Q: The target is a DUF3997 domain-containing protein from the PVC group, possibly just one domain of it.

Target sequence: MFRYQTLLMMLSCLLIAGCGFVHDEVITGAYRLIAVDMDEQMGICYDLSDGSAAGRINETVFAYGFNNRYVVAKQHPNDDRSITYYYYLDMTKDSKYADPSDSVTGPLNEGNFALASRKLSLPTFSRILKHLQ

Starting antibody Fv, numbered sequentially along each chain: VH: EVQLQESGPSLVKPSQTLSLTCSVTGDSITRSFWSWIRKFPGNKLEYMGYISFGGSTYYHPSLKSRISITRDTSKNQYYLQLNSVTTEDTATYYCARKSLSYWGQGTSVTVSS VL: DIVLTQSPATLSVTPGDSVSLSCRASQSVLSHLHWYQQKSHESPRLLIKYATELVSGIPSRFSGSGSGTDFTLSINSVETEDFGMYFCQQSFSAIPTFGGGTKLEIK

In silico complex, binder last:
Amino acid sequence: MFRYQTLLMMLSCLLIAGCGFVHDEVITGAYRLIAVDMDEQMGICYDLSDGSAAGRINETVFAYGFNNRYVVAKQHPNDDRSITYYYYLDMTKDSKYADPSDSVTGPLNEGNFALASRKLSLPTFSRILKHLQ
Amino acid sequence: EVQLQESGPSLVKPSQTLSLTCSVTGDSITRSFWSWIRKFPGNKLEYMGYISFGGSTYYHPSLKSRISITRDTSKNQYYLQLNSVTTEDTATYYCARKSLSYWGQGTSVTVSS
Amino acid sequence: DIVLTQSPATLSVTPGDSVSLSCRASQSVLSHLHWYQQKSHESPRLLIKYATELVSGIPSRFSGSGSGTDFTLSINSVETEDFGMYFCQQSFSAIPTFGGGTKLEIK
């Protein structure tokens, strides 16, 4: 078991924008839902506006939602459908040069996410990619 | 608990290279951004630069020609090299995690002939 | 570079006084402004992150306010252990910068 395989290294989200992604969807603002070669690589990235993007939430994101402040996501780490992690991202603590650990909270289990959701009024998961569920 | 510890020489001669090591425990250096910061006599702080979790480096423009920040992920250490030092580089040097500001204790470096 | 200007340079007070320290940025840093305390022979200690968020373990007499370019650190009823240097730092730009500091000293 490779402990670091669960990361899809943050390097893999340093993407040159563009051509040939199997999925590229705007979430809100600079945040995009991207899969490069196959849908199981679905992650949330921050567009750096210079033709590259930086990772925020690693593969495999299968649901997300957002409001004016937060992005939320459900994730099967490296497409392990037996594990579901929850993340939330505070967009007010994020920027082009920000360390993602300032803005991104997770992995959380369902119970801890529910507590955070009540405290912070997190958005619902309005976008679900059923084939990755 | 995240802990950082600087190590290296306390005295360096002008024109030589200052080399410092930061040893990190309690976190993997591949999971965050890691910085070098220095404090001059007179209590002025300068953010020298940092290395991202992916290995990209960012340097203060005034130091860009002579600074290098590198890492060894197998040792969980990252490094500062500052070339061609002068007495103006005399300072206390800190390593720090960029996020949440975990700082080392600092190491005093004097540049003197 | 984003220049952070702290004022006053020195603030002489008696324990029990309430004080405010100013930090002004040369351009907007949104809420990416942080406050540190540094006492003699110690590493800087983070007090406030993201303009207003009190760091766990920091006494509630410390508070931060502001956004954009104008920021304030407030200390309600200064205690003897509060004397020392205070720095603001922005993390909005590619390379963070520090303010010049405010020395809080006993009157």

A: All structures and effects here come from computation, not experiment.

Q: The first candidate is L:S93G, with H: and L: marking antibody chains and target residues unprefixed. L:Ser93, in CDR-L3, grazes Tyr97. Is predicted binding stronger or weaker?

A: Stronger, so this becomes the working design. Glycine still grazes Tyr97, and neighboring L:Phe92 now rests against Ser95. Glycine's flexibility may help the loop settle.

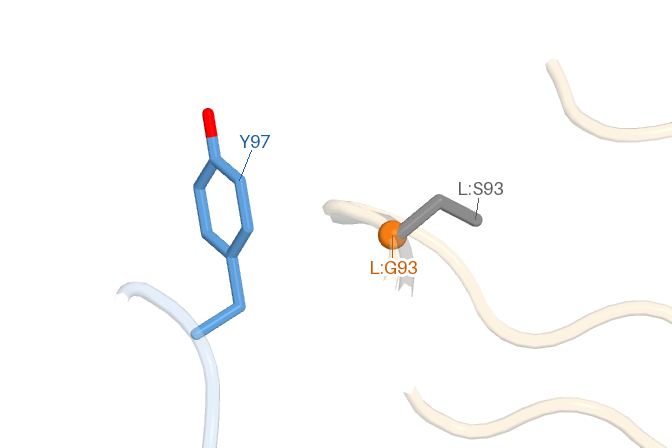
L:S93G beside Tyr97, with the old side chain gray, the new one orange and target residues blue. Each close-up shows one of several predicted models, with close polar atoms joined by dashes; the text counts only contacts that most of the models share.

Q: L:Ala94 packs against Tyr97. Is L:A94E bad news for binding?

A: Yes, predicted binding suffers badly, and the mutation is dropped. No reliable pose emerges, so the cause is uncertain. A longer, charged side chain may not fit its present surroundings.

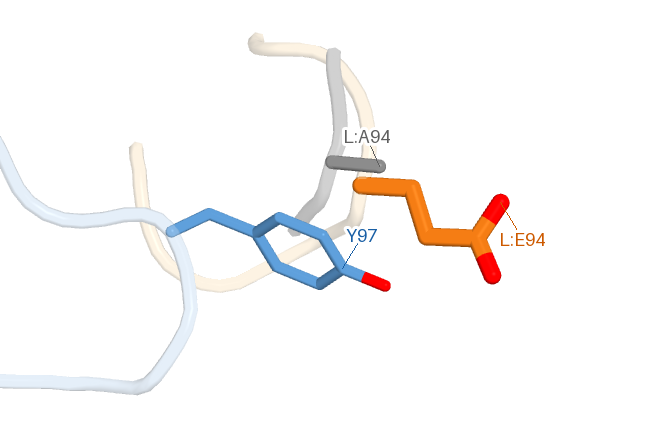
L:A94E near Tyr97, overlaid on the earlier design's pose.

Q: H:Phe33, in CDR-H1, lies against Asp99 and Pro100, with a backbone hydrogen bond to Asp99. Would I regret ordering H:F33I together with L:A94L, at the alanine beside Tyr97?

A: Probably; modelled binding gets much worse, so neither stays. L:Leu94 still meets Tyr97, but H:Ile33 only packs against Asp99. Losing the hydrogen bond and the Pro100 contact may hurt, though either mutation could be responsible.

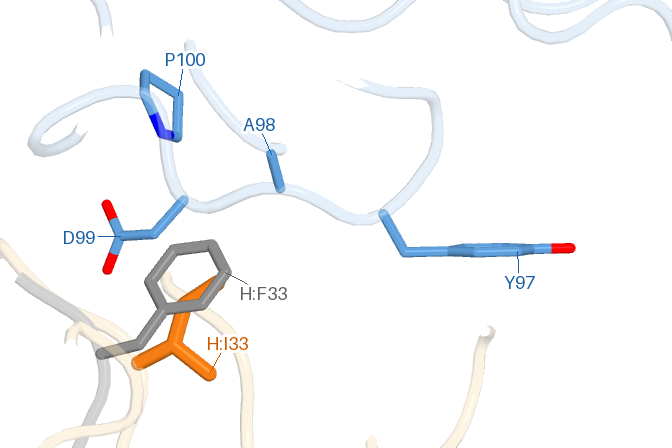
H:F33I with Tyr97, Ala98, Asp99 and Pro100.

Q: H:Ser99, in CDR-H3, touches Asp99 and hydrogen-bonds to Ser101. Pick the word for H:S99R: stronger or weaker?

A: Much weaker in the prediction, so serine stays. Arginine bonds to the Ser101 backbone and presses on Ser101 and Asp102, but forms no salt bridge despite the nearby acids. The spot seems to suit a small hydroxyl side chain.

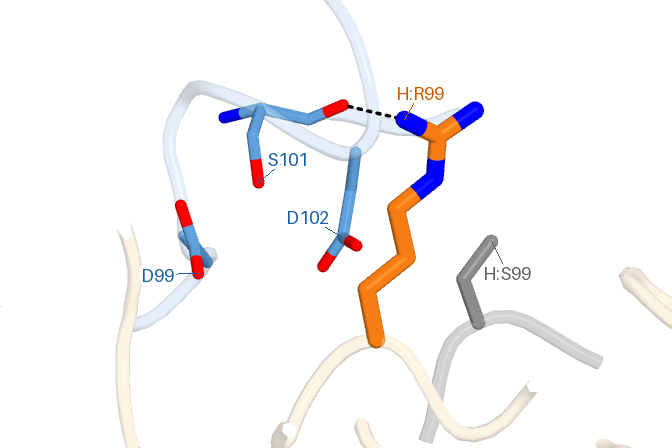
H:S99R with Asp99, Ser101 and Asp102.

Q: L:Gly93 only brushes Tyr97. Does L:G93Y spell trouble?

A: Yes, computed binding falls sharply, and glycine is retained. The added ring makes no more contact with Tyr97. Since glycine also beats serine, this position probably rewards flexibility or minimal bulk.

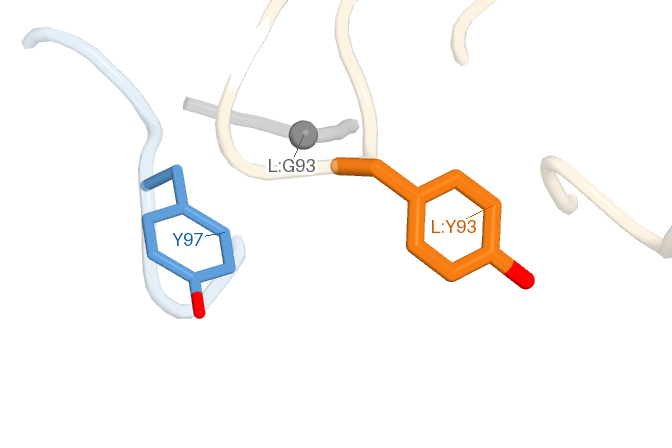
L:G93Y beside Tyr97.

Q: L:Phe92 rests on Ser95. Is L:F92L an order I'd regret?

A: No, it improves predicted binding and joins the working design. Leucine touches Ser95 and Tyr97 only lightly, so the contacts don't explain the gain. A smaller side chain may ease the loop's fit.

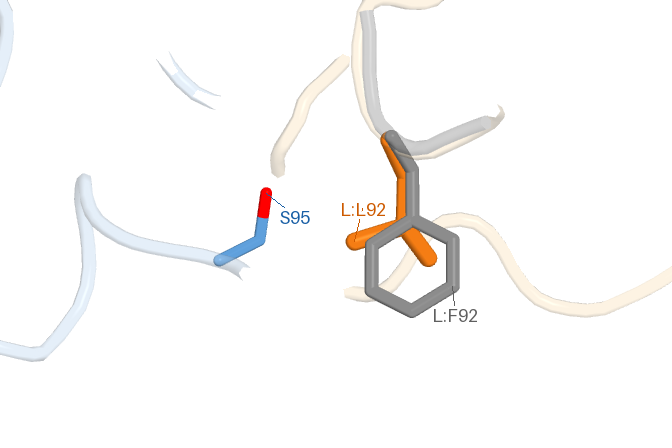
L:F92L beside Ser95.

Q: H:Tyr50, in CDR-H2, skims Tyr97, while H:Ser99 touches Asp99 and now bonds to Ser101 and Asp102. With H:Y50G plus H:S99N, does binding strengthen or weaken?

A: It is predicted to weaken greatly, with no dependable pose, and both are discarded. Removing the ring could undermine the binding surface, or asparagine could disrupt serine's hydrogen bonds. This candidate can't separate those effects.

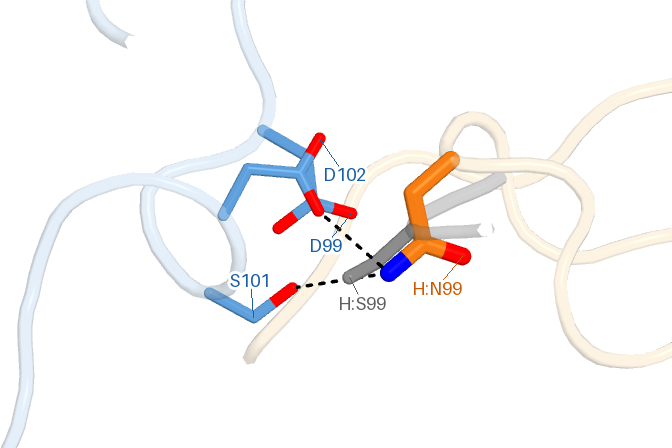
H:S99N with Asp99, Ser101 and Asp102.

Q: H:Phe33 covers Ala98, Asp99 and Pro100, its backbone bonded to Asp99, and L:Ala94 sits against Tyr97. Is H:F33S with L:A94E bad news?

A: No, good news: modelled binding rises, and both are kept. The pose shifts. H:Ser33 retains the backbone bond and adds a side-chain bond to Asp99, while L:Glu94 packs against Tyr97 and hydrogen-bonds to it. H:Phe53 gains contact with Asp99, and L:His32 bonds to the Asp94 backbone.

L:A94E fared badly alone, so context matters. The shift may give glutamate room, although the working design has also acquired L:F92L since then.

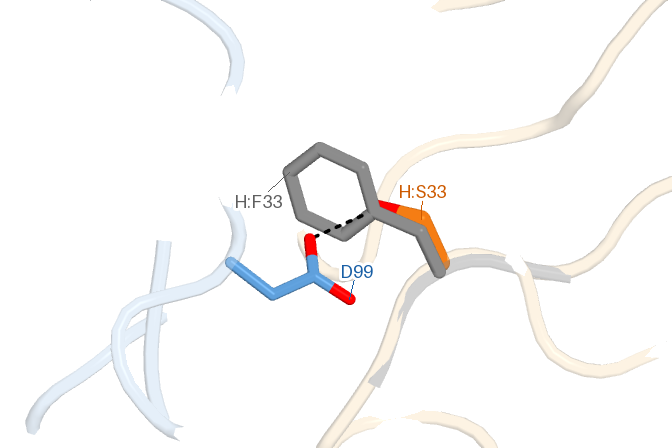
H:F33S beside Asp99, with the old binder overlaid on the new pose.

Q: H:Phe53, in CDR-H2, leans on Asp99 and Pro100. Would I be sorry I ordered H:F53S?

A: Not really; predicted binding is about unchanged, and the working design stays as it is. The pose moves and serine only grazes Asp99, suggesting that the ring's packing is dispensable.

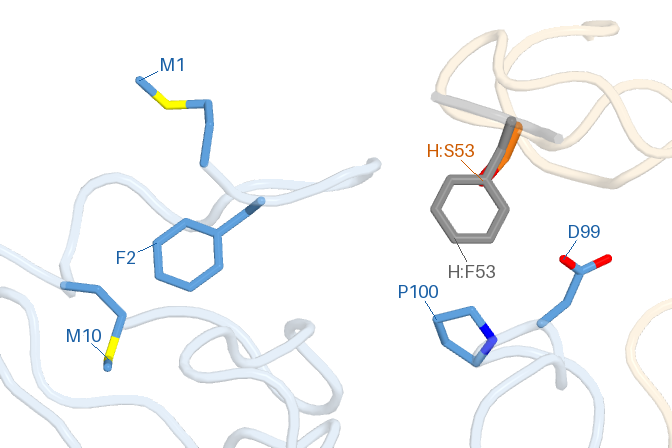
H:F53S with Asp99, Pro100 and the target's Met1, Phe2 and Met10.

Q: H:Arg31 has no consistent target contact, and H:Phe53 still leans on Asp99 and Pro100. Which word fits H:R31N with H:F53L, stronger or weaker?

A: Stronger, by the prediction, and both carry forward. H:Asn31 has no consistent contact either, and H:Leu53 just brushes Asp99 and Pro100. Elsewhere, H:Ser99 gains hydrogen bonds to Asp99 and Asp102. The benefit may be indirect, through better seating of CDR-H3, and neither mutation can be credited alone.

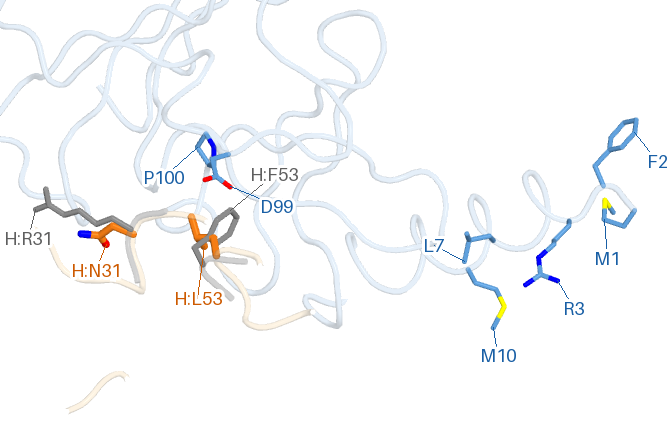
H:F53L and H:R31N with Asp99, Pro100 and nearby target residues, including Met1, Phe2 and Arg3.

Q: H:Leu53 brushes Asp99 and Pro100, and H:Lys98 bonds to the Tyr97 backbone. Is H:L53F plus H:K98R bad for binding?

A: Yes, computed binding suffers heavily, so both are rejected. Phenylalanine restores the packing on Asp99 and Pro100, but arginine loses the backbone bond and merely skims Tyr97, Ala98, Asp99 and Asp102. H:Ser99 also loses its bonds to those aspartates. Extra bulk at either position may disturb the polar network.

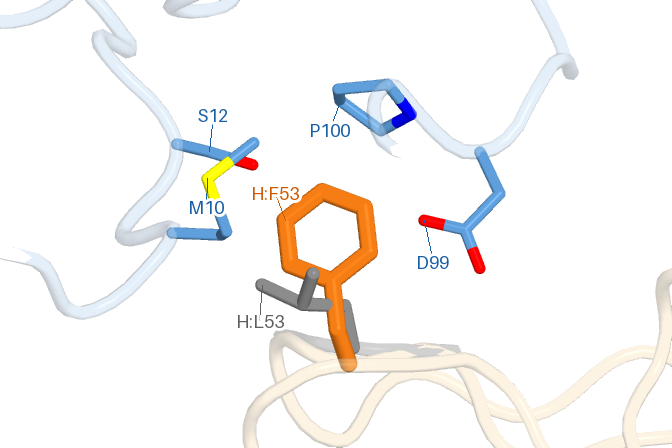
H:L53F with Met10, Ser12, Asp99 and Pro100, the old binder overlaid on the new pose.

Q: H:Ser33 holds Asp99 through backbone and side chain, and H:Tyr50 skims Tyr97. Would I regret H:S33N with H:Y50V?

A: Probably; expected binding is far worse, and neither is adopted. The pose shifts, asparagine bonds to Asp99 without the backbone link, and valine makes no lasting contact. H:Ser99 lets go of Asp99 and Asp102, and L:Glu94 loses its bond to Tyr97. Either mutation might misalign these neighbors.

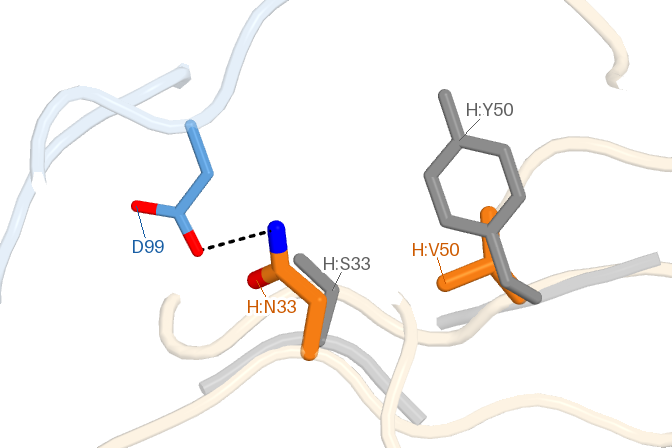
H:S33N and H:Y50V near Asp99, with the old binder overlaid on the new pose.

Q: L:Ser91 lightly touches Ser95, and L:Leu92 grazes Ser95 and Tyr97. Is the L:S91Y and L:L92Y variant stronger or weaker?

A: Far weaker in the model, so it is set aside. L:Tyr91 packs against Asp102 and hydrogen-bonds to it, and L:Tyr92 rests on Ser95. These added contacts don't explain the decline. Adjacent rings may crowd CDR-L3, consistent with leucine outperforming phenylalanine at L:92.

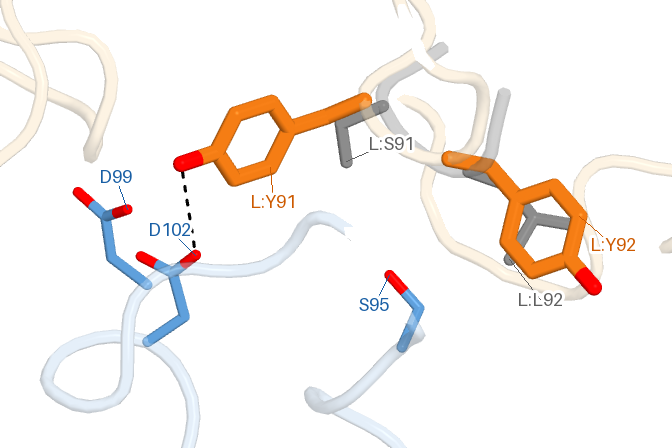
L:S91Y and L:L92Y with Ser95, Asp99 and Asp102.

Q: In CDR-L2, L:Tyr50 packs against Lys93 and L:Glu53 forms a salt bridge with it. Is L:Y50H plus L:E53Q bad news?

A: Yes, predicted binding drops steeply, no convincing pose appears, and both are dropped. Glutamine lacks the charge for a salt bridge, and histidine offers less surface to lysine's hydrocarbon stem. Either could loosen the grip.

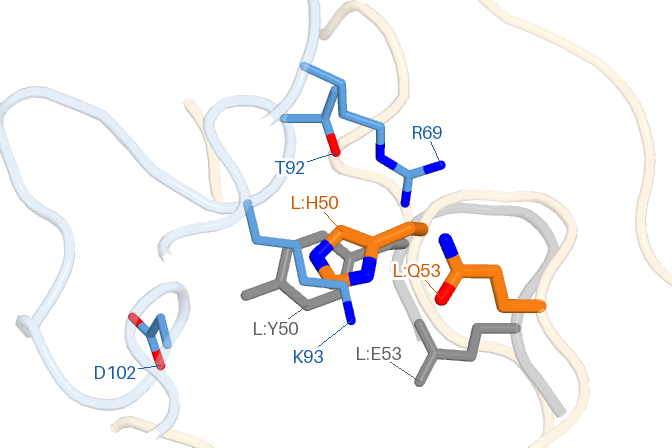
L:Y50H and L:E53Q with Arg69, Thr92, Lys93 and Asp102, overlaid on the earlier design's pose.

Q: What about ordering L:Y50N alone, replacing the ring against Lys93? Any regrets?

A: Probably; modelled binding gets much worse, again without a trustworthy pose, so tyrosine remains. L:Glu53 is unchanged here, which suggests that its charge cannot compensate for losing the broad aromatic face.

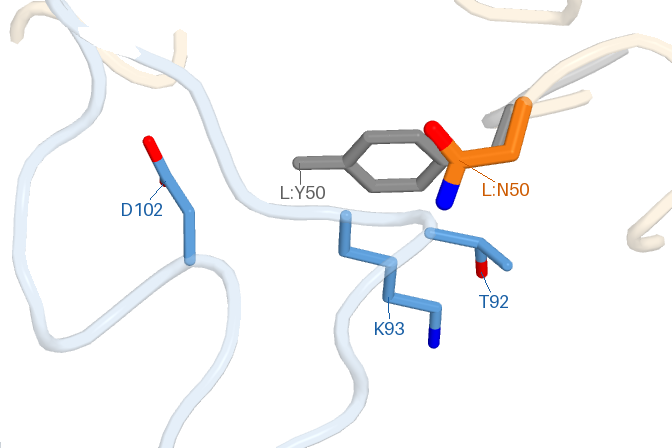
L:Y50N with Thr92, Lys93 and Asp102, overlaid on the earlier design's pose.

Q: Take H:S33Q with H:Y50L, replacing the serine bonded to Asp99 and the tyrosine skimming Tyr97. Stronger or weaker?

A: Much weaker, as computed, and neither is kept. Glutamine packs against Asp99 and bonds to it and to the Tyr97 backbone, but its own backbone bond disappears. Leucine has no stable contact. The bonds from H:Ser99 to Asp102 and L:Glu94 to Tyr97 also vanish. H:Tyr50 may brace this region, but it is never mutated alone.

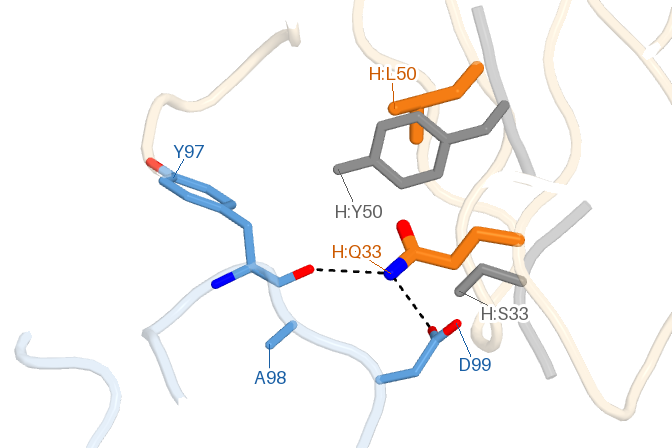
H:S33Q and H:Y50L with Tyr97, Ala98 and Asp99.

Q: Which design comes out best overall?

A: The one carrying H:R31N, H:F33S, H:F53L, L:F92L, L:S93G and L:A94E. It is predicted to bind far better than the start, with a confidently modelled interface.

Final sequence: VH: EVQLQESGPSLVKPSQTLSLTCSVTGDSITNSSWSWIRKFPGNKLEYMGYISLGGSTYYHPSLKSRISITRDTSKNQYYLQLNSVTTEDTATYYCARKSLSYWGQGTSVTVSS VL: DIVLTQSPATLSVTPGDSVSLSCRASQSVLSHLHWYQQKSHESPRLLIKYATELVSGIPSRFSGSGSGTDFTLSINSVETEDFGMYFCQQSLGEIPTFGGGTKLEIK

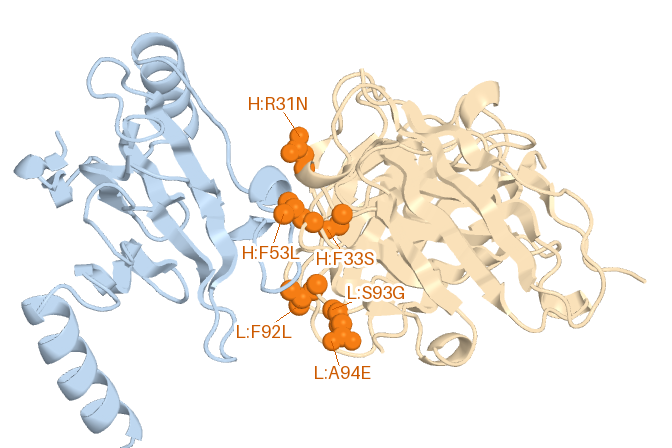
The final complex, with the target pale blue, the binder pale orange and side chains that differ from the start as orange spheres.

Q: What does this target want from a binder?

A: The predictions favor a largely polar grip on the target's loop and flanking helical residues, from Thr92 to Asp102. Small hydroxyl side chains suit the acidic end: H:Ser33 bonds to Asp99, and H:Ser99 to Asp99, Ser101 and Asp102. Tyr97 takes hydrogen bonds from H:Lys98 at its backbone and, in the final setting, from L:Glu94.

Lys93 is best served by the aromatic face of L:Tyr50 alongside the acidic L:Glu53. L:His32, never varied, packs against Lys93 and Asp94 and bonds to the backbone of Thr92 and Asp94.

Around these anchors, the predictions favor modest bulk: glycine at L:93, leucine at L:92 and no need for a ring at H:53. They argue against tyrosines in L:91 to L:93, larger residues replacing H:Ser33 or H:Ser99, and loss of L:Tyr50. Replacing H:Tyr50 or H:Lys98 also looks risky, though that evidence comes only from paired mutations.